Designing a minibinder against a Bacteroidota acetyltransferase

The target is an acetyltransferase from Bacteroidota, possibly a single domain of the full protein.

Target sequence: MADKSAISSYCQVFPREPGFDGKFIMGGGSNIGDFTTIDTSDDVIIGNQVALGPYDIVYTHDHDYRADSFAAWKGGVVTGKVIIEDGAWVGARVTLLPGVTIGKRAIVAAGSVVTKSVAAGDIVGGIPAKSLIKKKS

The site lies mostly near the target's N-terminus, along strand residues Ser5 to Ile7, Tyr10 to Phe14 and Lys23 to Gly27, and the adjoining loops. It mixes hydrophobic side chains with polar and charged ones.

Starting binder, 69 residues: EESLDVFARILAAENGKSPRIIFINSESSFKEMVVDFKKGTITVTDEDGKKVKKTFDAKKTSTITLKKN

Predicted complex (target, then binder):
Amino acid sequence: MADKSAISSYCQVFPREPGFDGKFIMGGGSNIGDFTTIDTSDDVIIGNQVALGPYDIVYTHDHDYRADSFAAWKGGVVTGKVIIEDGAWVGARVTLLPGVTIGKRAIVAAGSVVTKSVAAGDIVGGIPAKSLIKKKS
Amino acid sequence: EESLDVFARILAAENGKSPRIIFINSESSFKEMVVDFKKGTITVTDEDGKKVKKTFDAKKTSTITLKKN
């Protein structure tokens, strides 16, 4: 029997920035929890055997805050694909910022804001997310 | 061996806004699902490597059901 993938209720997938049309790609055996939103202004690539918890937010676009615009959020659009590699586990209420890769089997603790890519096998948490694995001493 | 349908609603794009796909508790066996907003397609590759493709119209609200044949 093949592994089933699941996308739970009220998950929304769409390019949040009008005029952009990234792809949503999801491998087998992967699960996405309720109410998770996925911004496909750039590509979002979810591998095999990946779990995303409920109420996650995946961003693939931002605005250039260094632009000379009156409002900080009205700078030009920048995009960055998000990749979540095989076996990764993203907890509930996590925000992934544009351009990050969540490495194979990495774990992102619930409630985290991930501002930088996460190495394979790492465990990160917090705002901003930082490694929770104690390095050798 | 049986899998549940992929069930989703397409909300139409309006006035320069993007179309939006809302999933409703979908569960299915597949190697890969690809949603391509540029082409307006959802492609599912099953365990045998066979592809099933559904098209959607970004300007028309609709429901997509993908069943194992």
């Amino acid at each position: 029997m093949a592994d089933k993938s699941a996308i739970s209720s009220y998950c929304q997938v769409f390019p949040r920035e009008p005029g952009f049309d990234g792809k949503f790609i999801m491998g087998g055996g992967s699960n996405i929890g309720d109410f998770t939103t996925i911004d496909t202004s750039d590509d979002v690539i979810i591998g095999n055997q990946v779990a995303l918890g409920p109420y996650d937010i995946v961003y693939t676009h931002d605005h250039d805050y260094r632009a000379d615009s009156f409002a900080a959020w009205k700078g030009g659009v920048v995009t960055g694909k998000v990749i979540i590699e095989d076996g990764a586990w993203v907890g509930a209420r996590v925000t992934l910022l544009p351009g990050v890769t969540i490495g194979k089997r990495a774990i992102v603790a619930a409630g985290s804001v991930v501002t930088k890519s996460v190495a394979a096998g790492d465990i990160v948490g917090g705002i901003p997310a930082k490694s929770l694995i104690k390095k050798k001493s | 061996e049986e899998s549940l349908d992929v069930f989703a609603r397409i909300l139409a794009a309006e006035n320069g806004k993007s179309p939006r796909i809302i999933f409703i508790n979908s569960e299915s066996s597949f190697k890969e699902m690809v949603v391509d907003f540029k082409k307006g397609t959802i492609t599912v590759t099953d365990e045998d490597g066979k592809k099933v493709k559904k098209t959607f119209d970004a300007k028309k609200t609709s429901t997509i059901t993908l069943k194992k044949n």

The binder's second and third strands pair with the target's strands through backbone hydrogen bonds. All structures and binding outcomes here come from a predictive model, not from measurement. Each trial mutates the best binder so far, called the template, and is compared with it.

Problem 1. What happens when binder loop residue Phe37 is changed to Tyr?

Solution. Predicted binding is weaker, so Phe37 stays. It packs against target Val13, Phe14, Pro15, Asp21 and Thr40. Tyrosine hydrogen-bonds to the Val13 backbone but no longer packs against Val13 or Thr40, while binder Met33 picks up target Ile7. The added hydroxyl may keep the ring from settling into this partly hydrophobic spot.

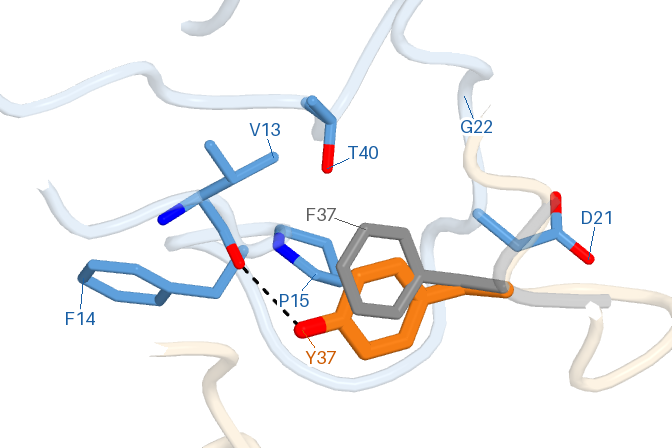
Phe37 to Tyr near target Val13, Phe14, Pro15, Asp21 and Thr40, with the old side chain gray, the new one orange and target residues blue. Only one of the repeated predictions is pictured each time, with dashes for its possible hydrogen bonds; the discussion ignores those that don't recur across predictions.

Problem 2. How does the binder fare with Glu27 to Ala in its second strand and Asp36 to Phe in its third?

Solution. The pair is inferior by the score and is dropped. Glu27 rests on target Lys4 and Ala6, whereas alanine only grazes Ser5 and Ala6. Phe36 lies against target Lys23 as the aspartate does, and binder Met33 gains target Ile7. Lost packing or the removal of acids near lysines could matter, but the two mutations cannot be separated.

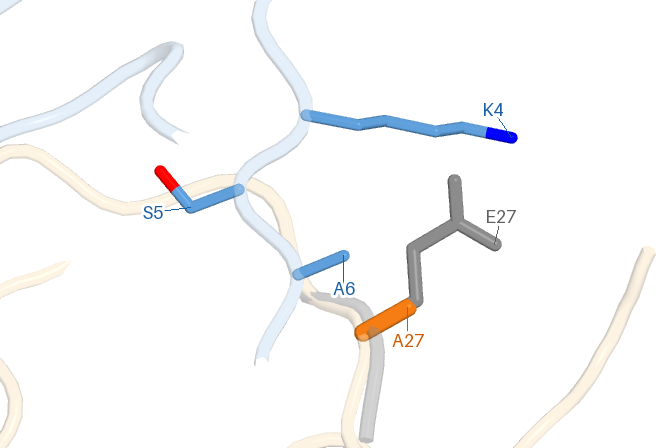
Glu27 to Ala beside target Lys4, Ser5 and Ala6.

Problem 3. What follows from Asn25 to Thr in the second strand, together with Glu32 to Asp in the third?

Solution. By the model, this variant is far less likely to bind, and the template stands. Thr25 keeps the backbone bond to target Ser9, packs on Ile7 and Ser8, and hydrogen-bonds to the Ile7 backbone. The shorter Asp32 trades target Ile25 for Gly27. The binder also shifts: its Arg9 and Ile10 reach target Asp62, Tyr65 and Tyr59, while its Ser18 leaves target Pro15 and its Ser26 unpairs from target Ile7. The new contacts apparently cannot repay those lost.

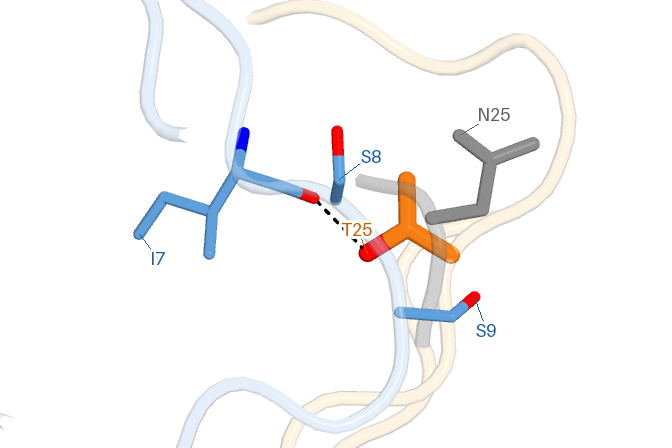
Asn25 to Thr with target Ile7, Ser8 and Ser9.

Problem 4. What is the effect of Ser26 to Asp in the second strand, plus Phe37 to Leu in the loop?

Solution. Together they are predicted to diminish binding, and neither is kept. Asp26 loses serine's backbone bond to target Ile7, and Leu37 retains only target Phe14 among the ring's partners. Binder Glu27 also leaves target Ala6, though binder Met33 gains target Ile7 and binder Lys38 forms a salt bridge with target Asp21. Aspartate is a poor strand former and leucine is smaller than phenylalanine, so either could be responsible.

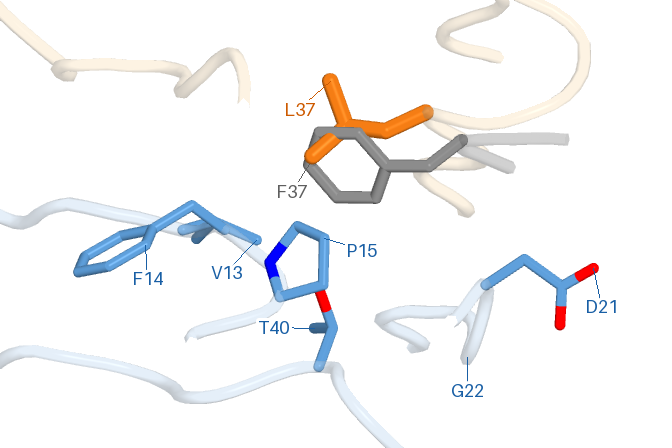
Phe37 to Leu among target Val13, Phe14, Pro15, Asp21 and Thr40.

Problem 5. What do Ile21 to Val and Ser26 to Val, both in the second strand, do?

Solution. Predicted binding is stronger, and this variant becomes the template. Val21 preserves the backbone bond to target Val13. Val26 preserves the one to target Ile7 and adds packing against that residue. Binder Ile24 gains a backbone bond to target Ser9, while binder Glu27 and Phe30 lose target Ala6 and Gly27, respectively. Valine favors strands and suits a hydrophobic neighbor, which plausibly helps at position 26, but the credit belongs to the pair.

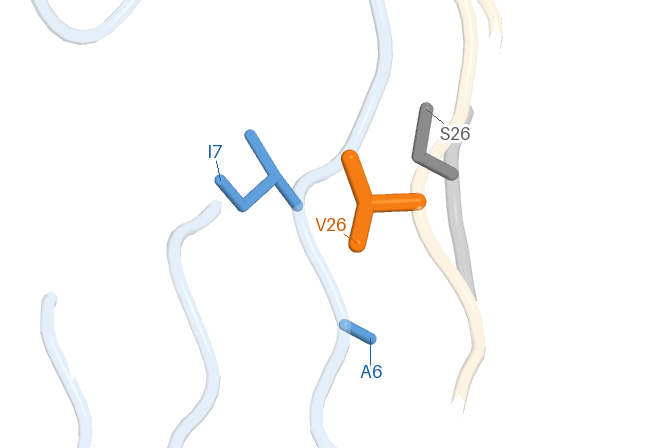
Ser26 to Val next to target Ala6 and Ile7.

Problem 6. How do the loop mutations Pro19 to Glu and Lys38 to Met turn out?

Solution. They are far inferior by the score and are discarded. Pro19 only brushes target Phe14 and Pro15, but glutamate brings a negative charge close to target Asp21. Met38 still packs on Asp21, without lysine's positive charge, and binder Ile24 loses its bond to target Ser9. Both mutations probably make the binder less welcome beside this acidic residue.

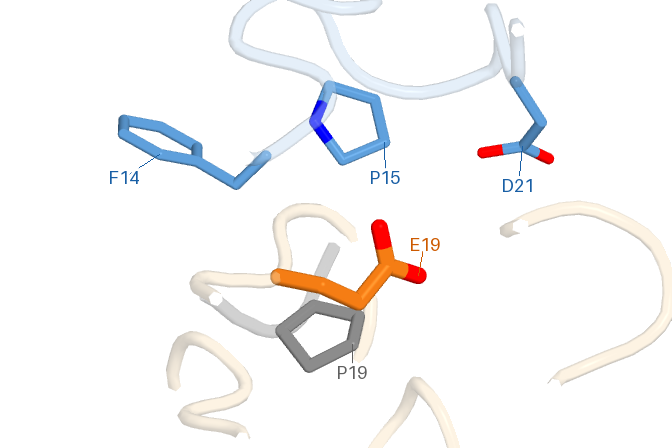
Pro19 to Glu near target Phe14, Pro15 and Asp21.

Problem 7. What comes of changing Ile22 to Thr in the second strand?

Solution. The model makes this variant less likely to bind, so Ile22 remains. Both side chains pack against target Tyr10 and Gln12, and threonine adds a hydrogen bond to Gln12. Isoleucine's larger nonpolar surface may be worth more beside the tyrosine ring than that bond.

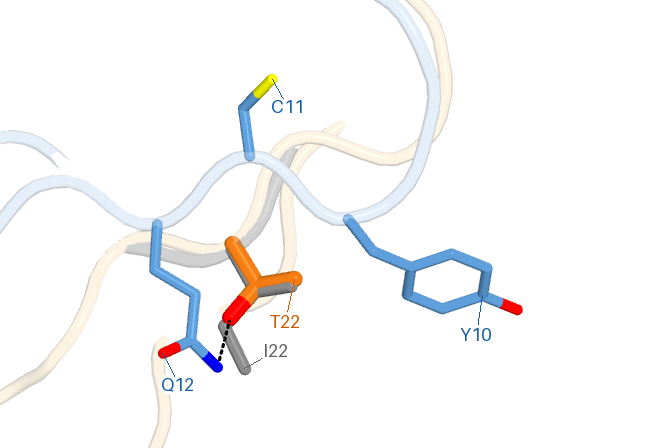
Ile22 to Thr with target Tyr10, Cys11 and Gln12.

Problem 8. What results from Gly16 to Glu in a loop and Met33 to Leu in the third strand?

Solution. Predicted binding weakens, and the template is retained. Position 16 hardly reaches target Pro18 in either form. Leu33, like methionine, packs on target Phe24 and pairs with the Met26 backbone. These unchanged contacts do not explain the decline.

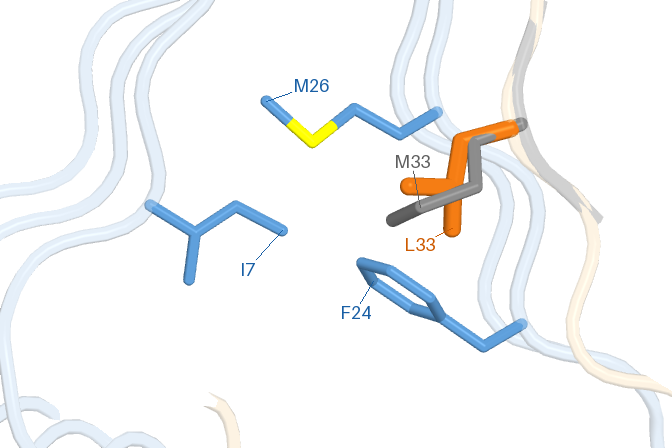
Met33 to Leu beside target Ile7, Phe24 and Met26.

Problem 9. How does the third strand respond to Val35 to Tyr?

Solution. This mutation is predicted to diminish binding sharply and is rejected. Tyrosine keeps valine's backbone bond and packing with target Phe24, but the surroundings rearrange. Binder Phe23, Phe30 and Met33 gain packing on target Cys11, Gly27 and Met26, respectively. Meanwhile binder Ile24 loses its bond to target Ser9, and binder Val26 and Phe37 lose packing on target Ile7 and Asp21. The ring seems too bulky to fit without disturbing its neighbors.

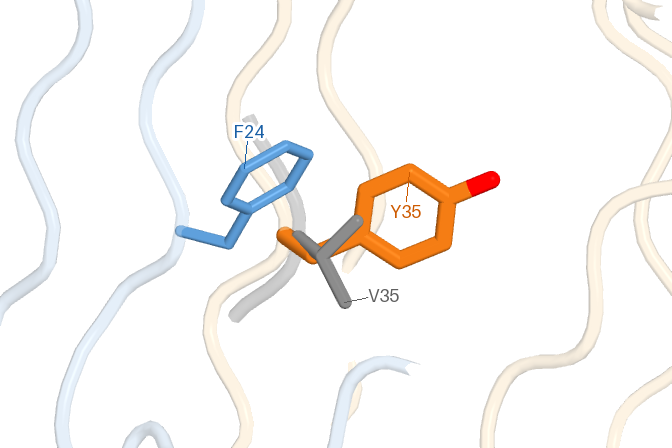
Val35 to Tyr against target Phe24.

Problem 10. What about Ser18 to Tyr in a loop, combined with Val35 to Ile in the third strand?

Solution. The combination is inferior by the score and is set aside. Tyr18 keeps serine's packing on target Pro15 and extends to Asp21, which binder Phe37 stops touching. Ile35 holds the same contacts with target Phe24 as valine, and binder Met33 gains target Ile7. Crowding by either larger side chain is a possible cause.

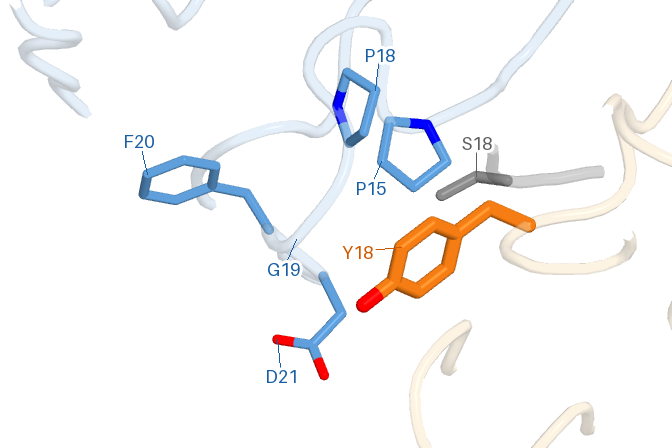
Ser18 to Tyr near target Pro15, Pro18, Phe20 and Asp21.

Problem 11. Does Glu32 to Met, in the third strand, make a difference?

Solution. Predicted binding is about the same, and Glu32 stays. Both long side chains lie against target Ile25, which suggests that reach matters more here than charge.

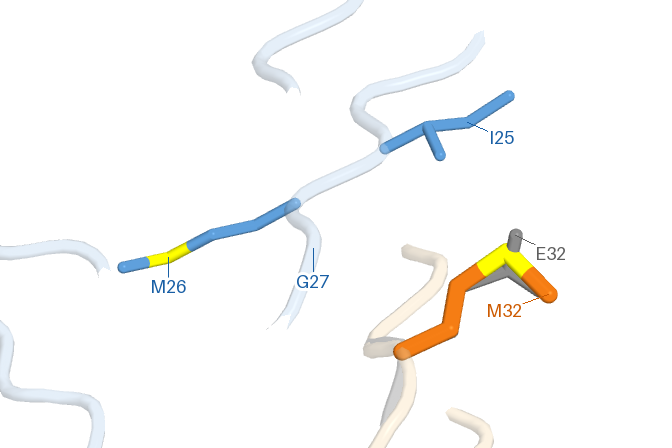
Glu32 to Met with target Ile25, Met26 and Gly27.

Problem 12. What happens with Val35 to Pro in the third strand and Phe37 to Thr in the following loop?

Solution. The variant is much less likely to bind, by the model, and is abandoned. It cannot be placed reliably on the target, so its contacts are unknown. Proline lacks the amide hydrogen used in strand pairing and may break Val35's link to target Phe24. Threonine is probably too small to replace the ring against target Val13, Phe14 and Pro15.

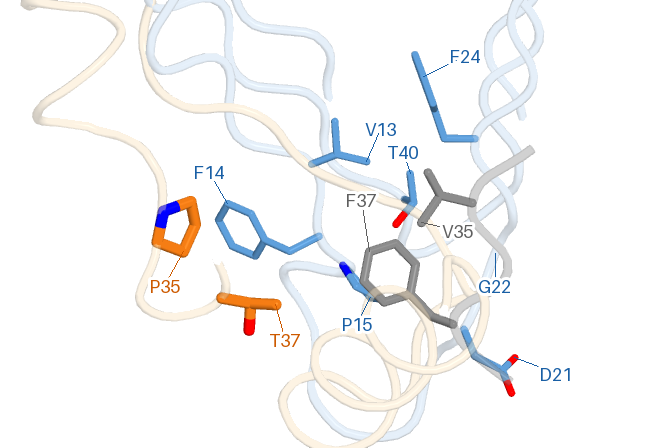
Phe37 to Thr and Val35 to Pro, laid onto the template's pose near target Val13, Phe14, Pro15 and Phe24.

Problem 13. What does the loop mutation Glu47 to Ile do?

Solution. It is roughly equal by the score and is not adopted. Glutamate scarcely meets target Ala2, while isoleucine packs against it. A small contact at the end of the target chain seems to add little.

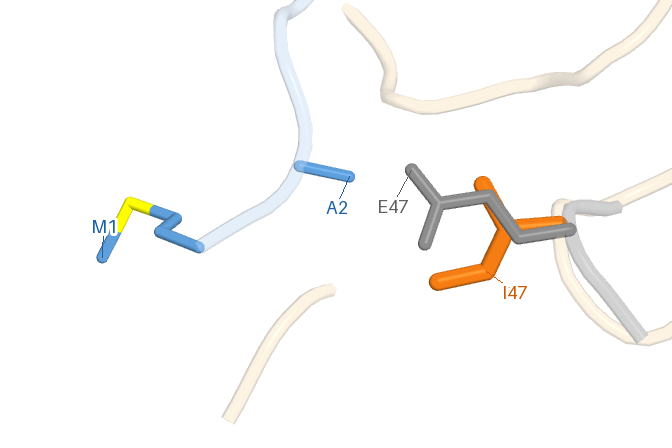
Glu47 to Ile beside target Met1 and Ala2.

Problem 14. How does Glu27 to Gln, in the second strand, compare?

Solution. Predicted binding is essentially unchanged, and the template keeps Glu27. Glutamate packs on target Lys4, whereas glutamine only skims Lys4, Ser5 and Ala6. Neither the charge nor that packing appears essential, so losing them may not be what hurt in trial 2.

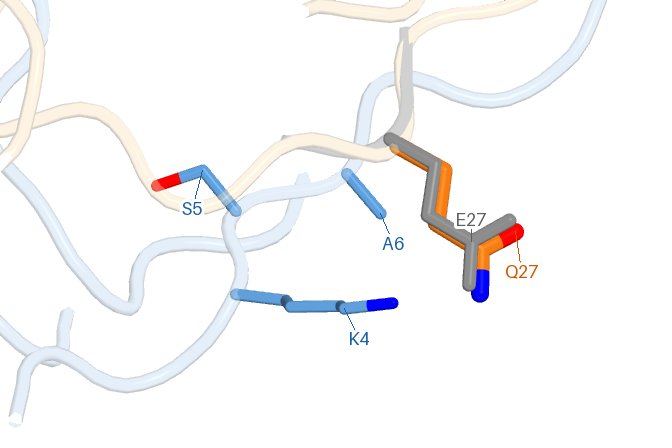
Glu27 to Gln near target Lys4, Ser5 and Ala6.

Problem 15. What is the result of Val21 to Phe in the second strand?

Solution. The model predicts weaker binding, so Val21 stays. Phenylalanine keeps the backbone bond to target Val13 and adds packing there, but binder Ile22 loses target Tyr10 and binder Lys38 loses target Asp21. The ring may push nearby contacts apart in a way the smaller valine does not.

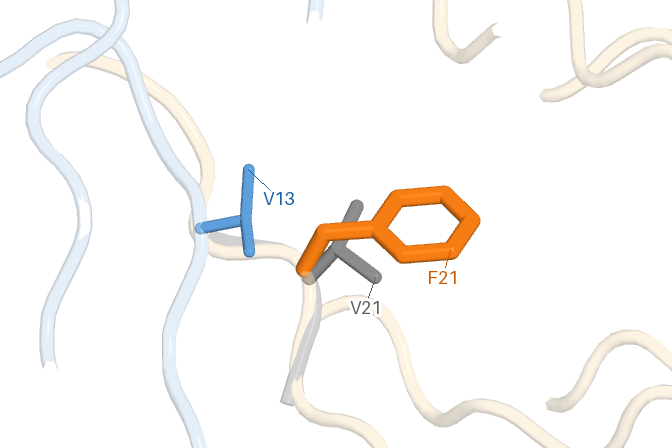
Val21 to Phe against target Val13.

Problem 16. What follows when loop residue Ser29 is changed to Asp?

Solution. The mutation is predicted to boost binding and joins the template. Both residues make only glancing contact with target Ala2, Asp3 and Lys4, so the contacts do not explain the gain. Aspartate might steady the binder's turn or be drawn toward Lys4, although the acidic Asp3 is also nearby.

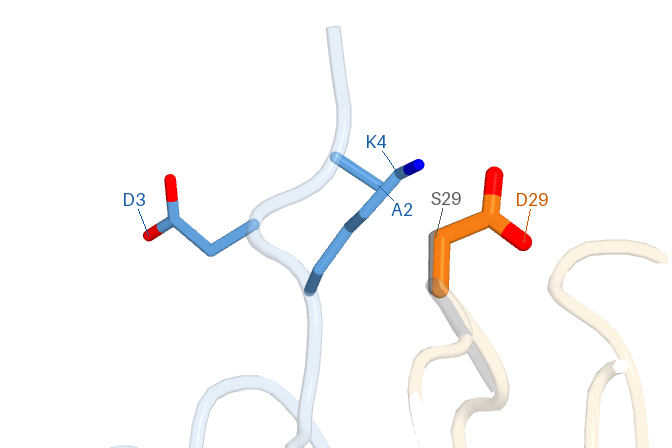
Ser29 to Asp near target Ala2, Asp3 and Lys4.

Problem 17. How do Ser28 to Gln in the second strand and Lys38 to Asn in a loop perform together?

Solution. Predicted binding is much weaker, and both are dropped. Gln28 keeps the backbone bond to target Ser5, but Asn38 all but loses lysine's contact with target Asp21. Binder Ser18 gives up its bond to the target Pro15 backbone, and binder Met33 leaves target Phe24. As in trial 6, replacing Lys38 accompanies a large decline, though neither trial isolates it.

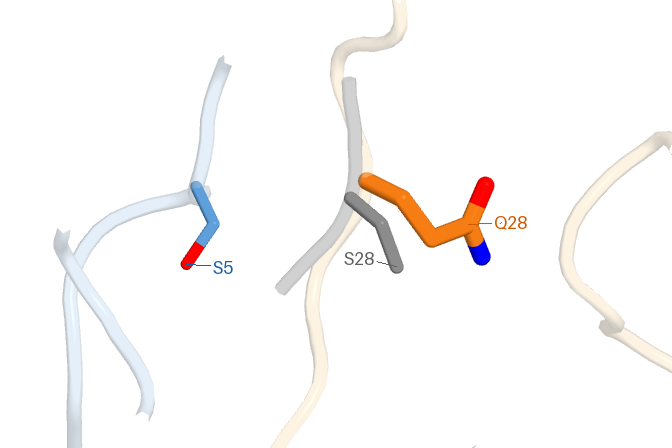
Ser28 to Gln beside target Ser5.

Problem 18. What is the effect of Ile24 to Gln in the second strand?

Solution. The variant is inferior by the score, so Ile24 remains. Either residue bonds to target Ser9 through its own backbone, leaving the decline unexplained by contacts. Isoleucine may better support the binder's strand.

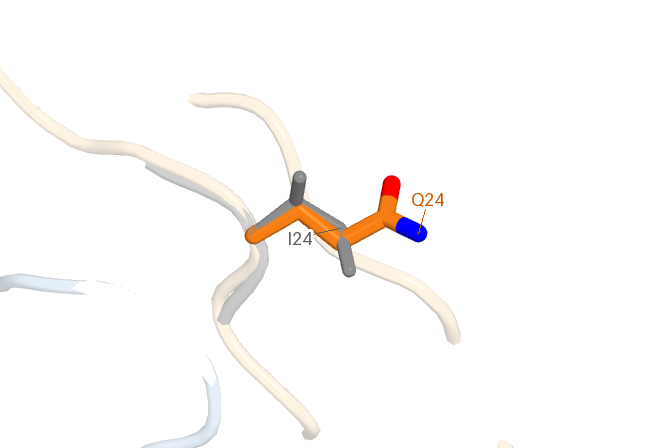
Ile24 to Gln, with no target residue close enough to be drawn.

The best design is the template from trial 16, carrying Ile21 to Val, Ser26 to Val and Ser29 to Asp. Its predicted binding is far stronger than the starting binder's, and the model is confident in its interface.

Final sequence: EESLDVFARILAAENGKSPRVIFINVESDFKEMVVDFKKGTITVTDEDGKKVKKTFDAKKTSTITLKKN

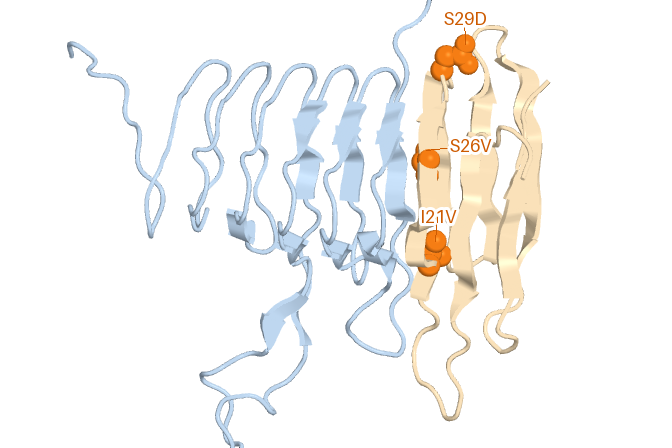
The final complex, with the target pale blue, the binder pale orange and side chains that differ from the start as orange spheres.

For this target, the predictions favor a binder with two well-paired strands. Binder positions 21, 23, 24, 26 and 28 bond along the target from Val13 back to Ser5, while positions 31, 33 and 35 pair with target Gly28, Met26 and Phe24. Compact hydrophobic residues suit positions 21, 26 and 35, and isoleucine suits 22 and 24. Phenylalanine is preferred at 37, against target Val13, Phe14 and Pro15. Binder Phe23 and Phe30 also supply packing, but are untested. Aspartate is favored at 29 and, less certainly, lysine at 38 beside target Asp21. Positions 27, 32 and 47 tolerate some change.

The predictions argue against aromatic rings at binder positions 21 and 35, and against trading hydrophobic bulk or packing for a hydrogen bond at 22 or 37. Paired mutations also suggest avoiding proline or aspartate where the strands must pair, and extra negative charge near target Asp21.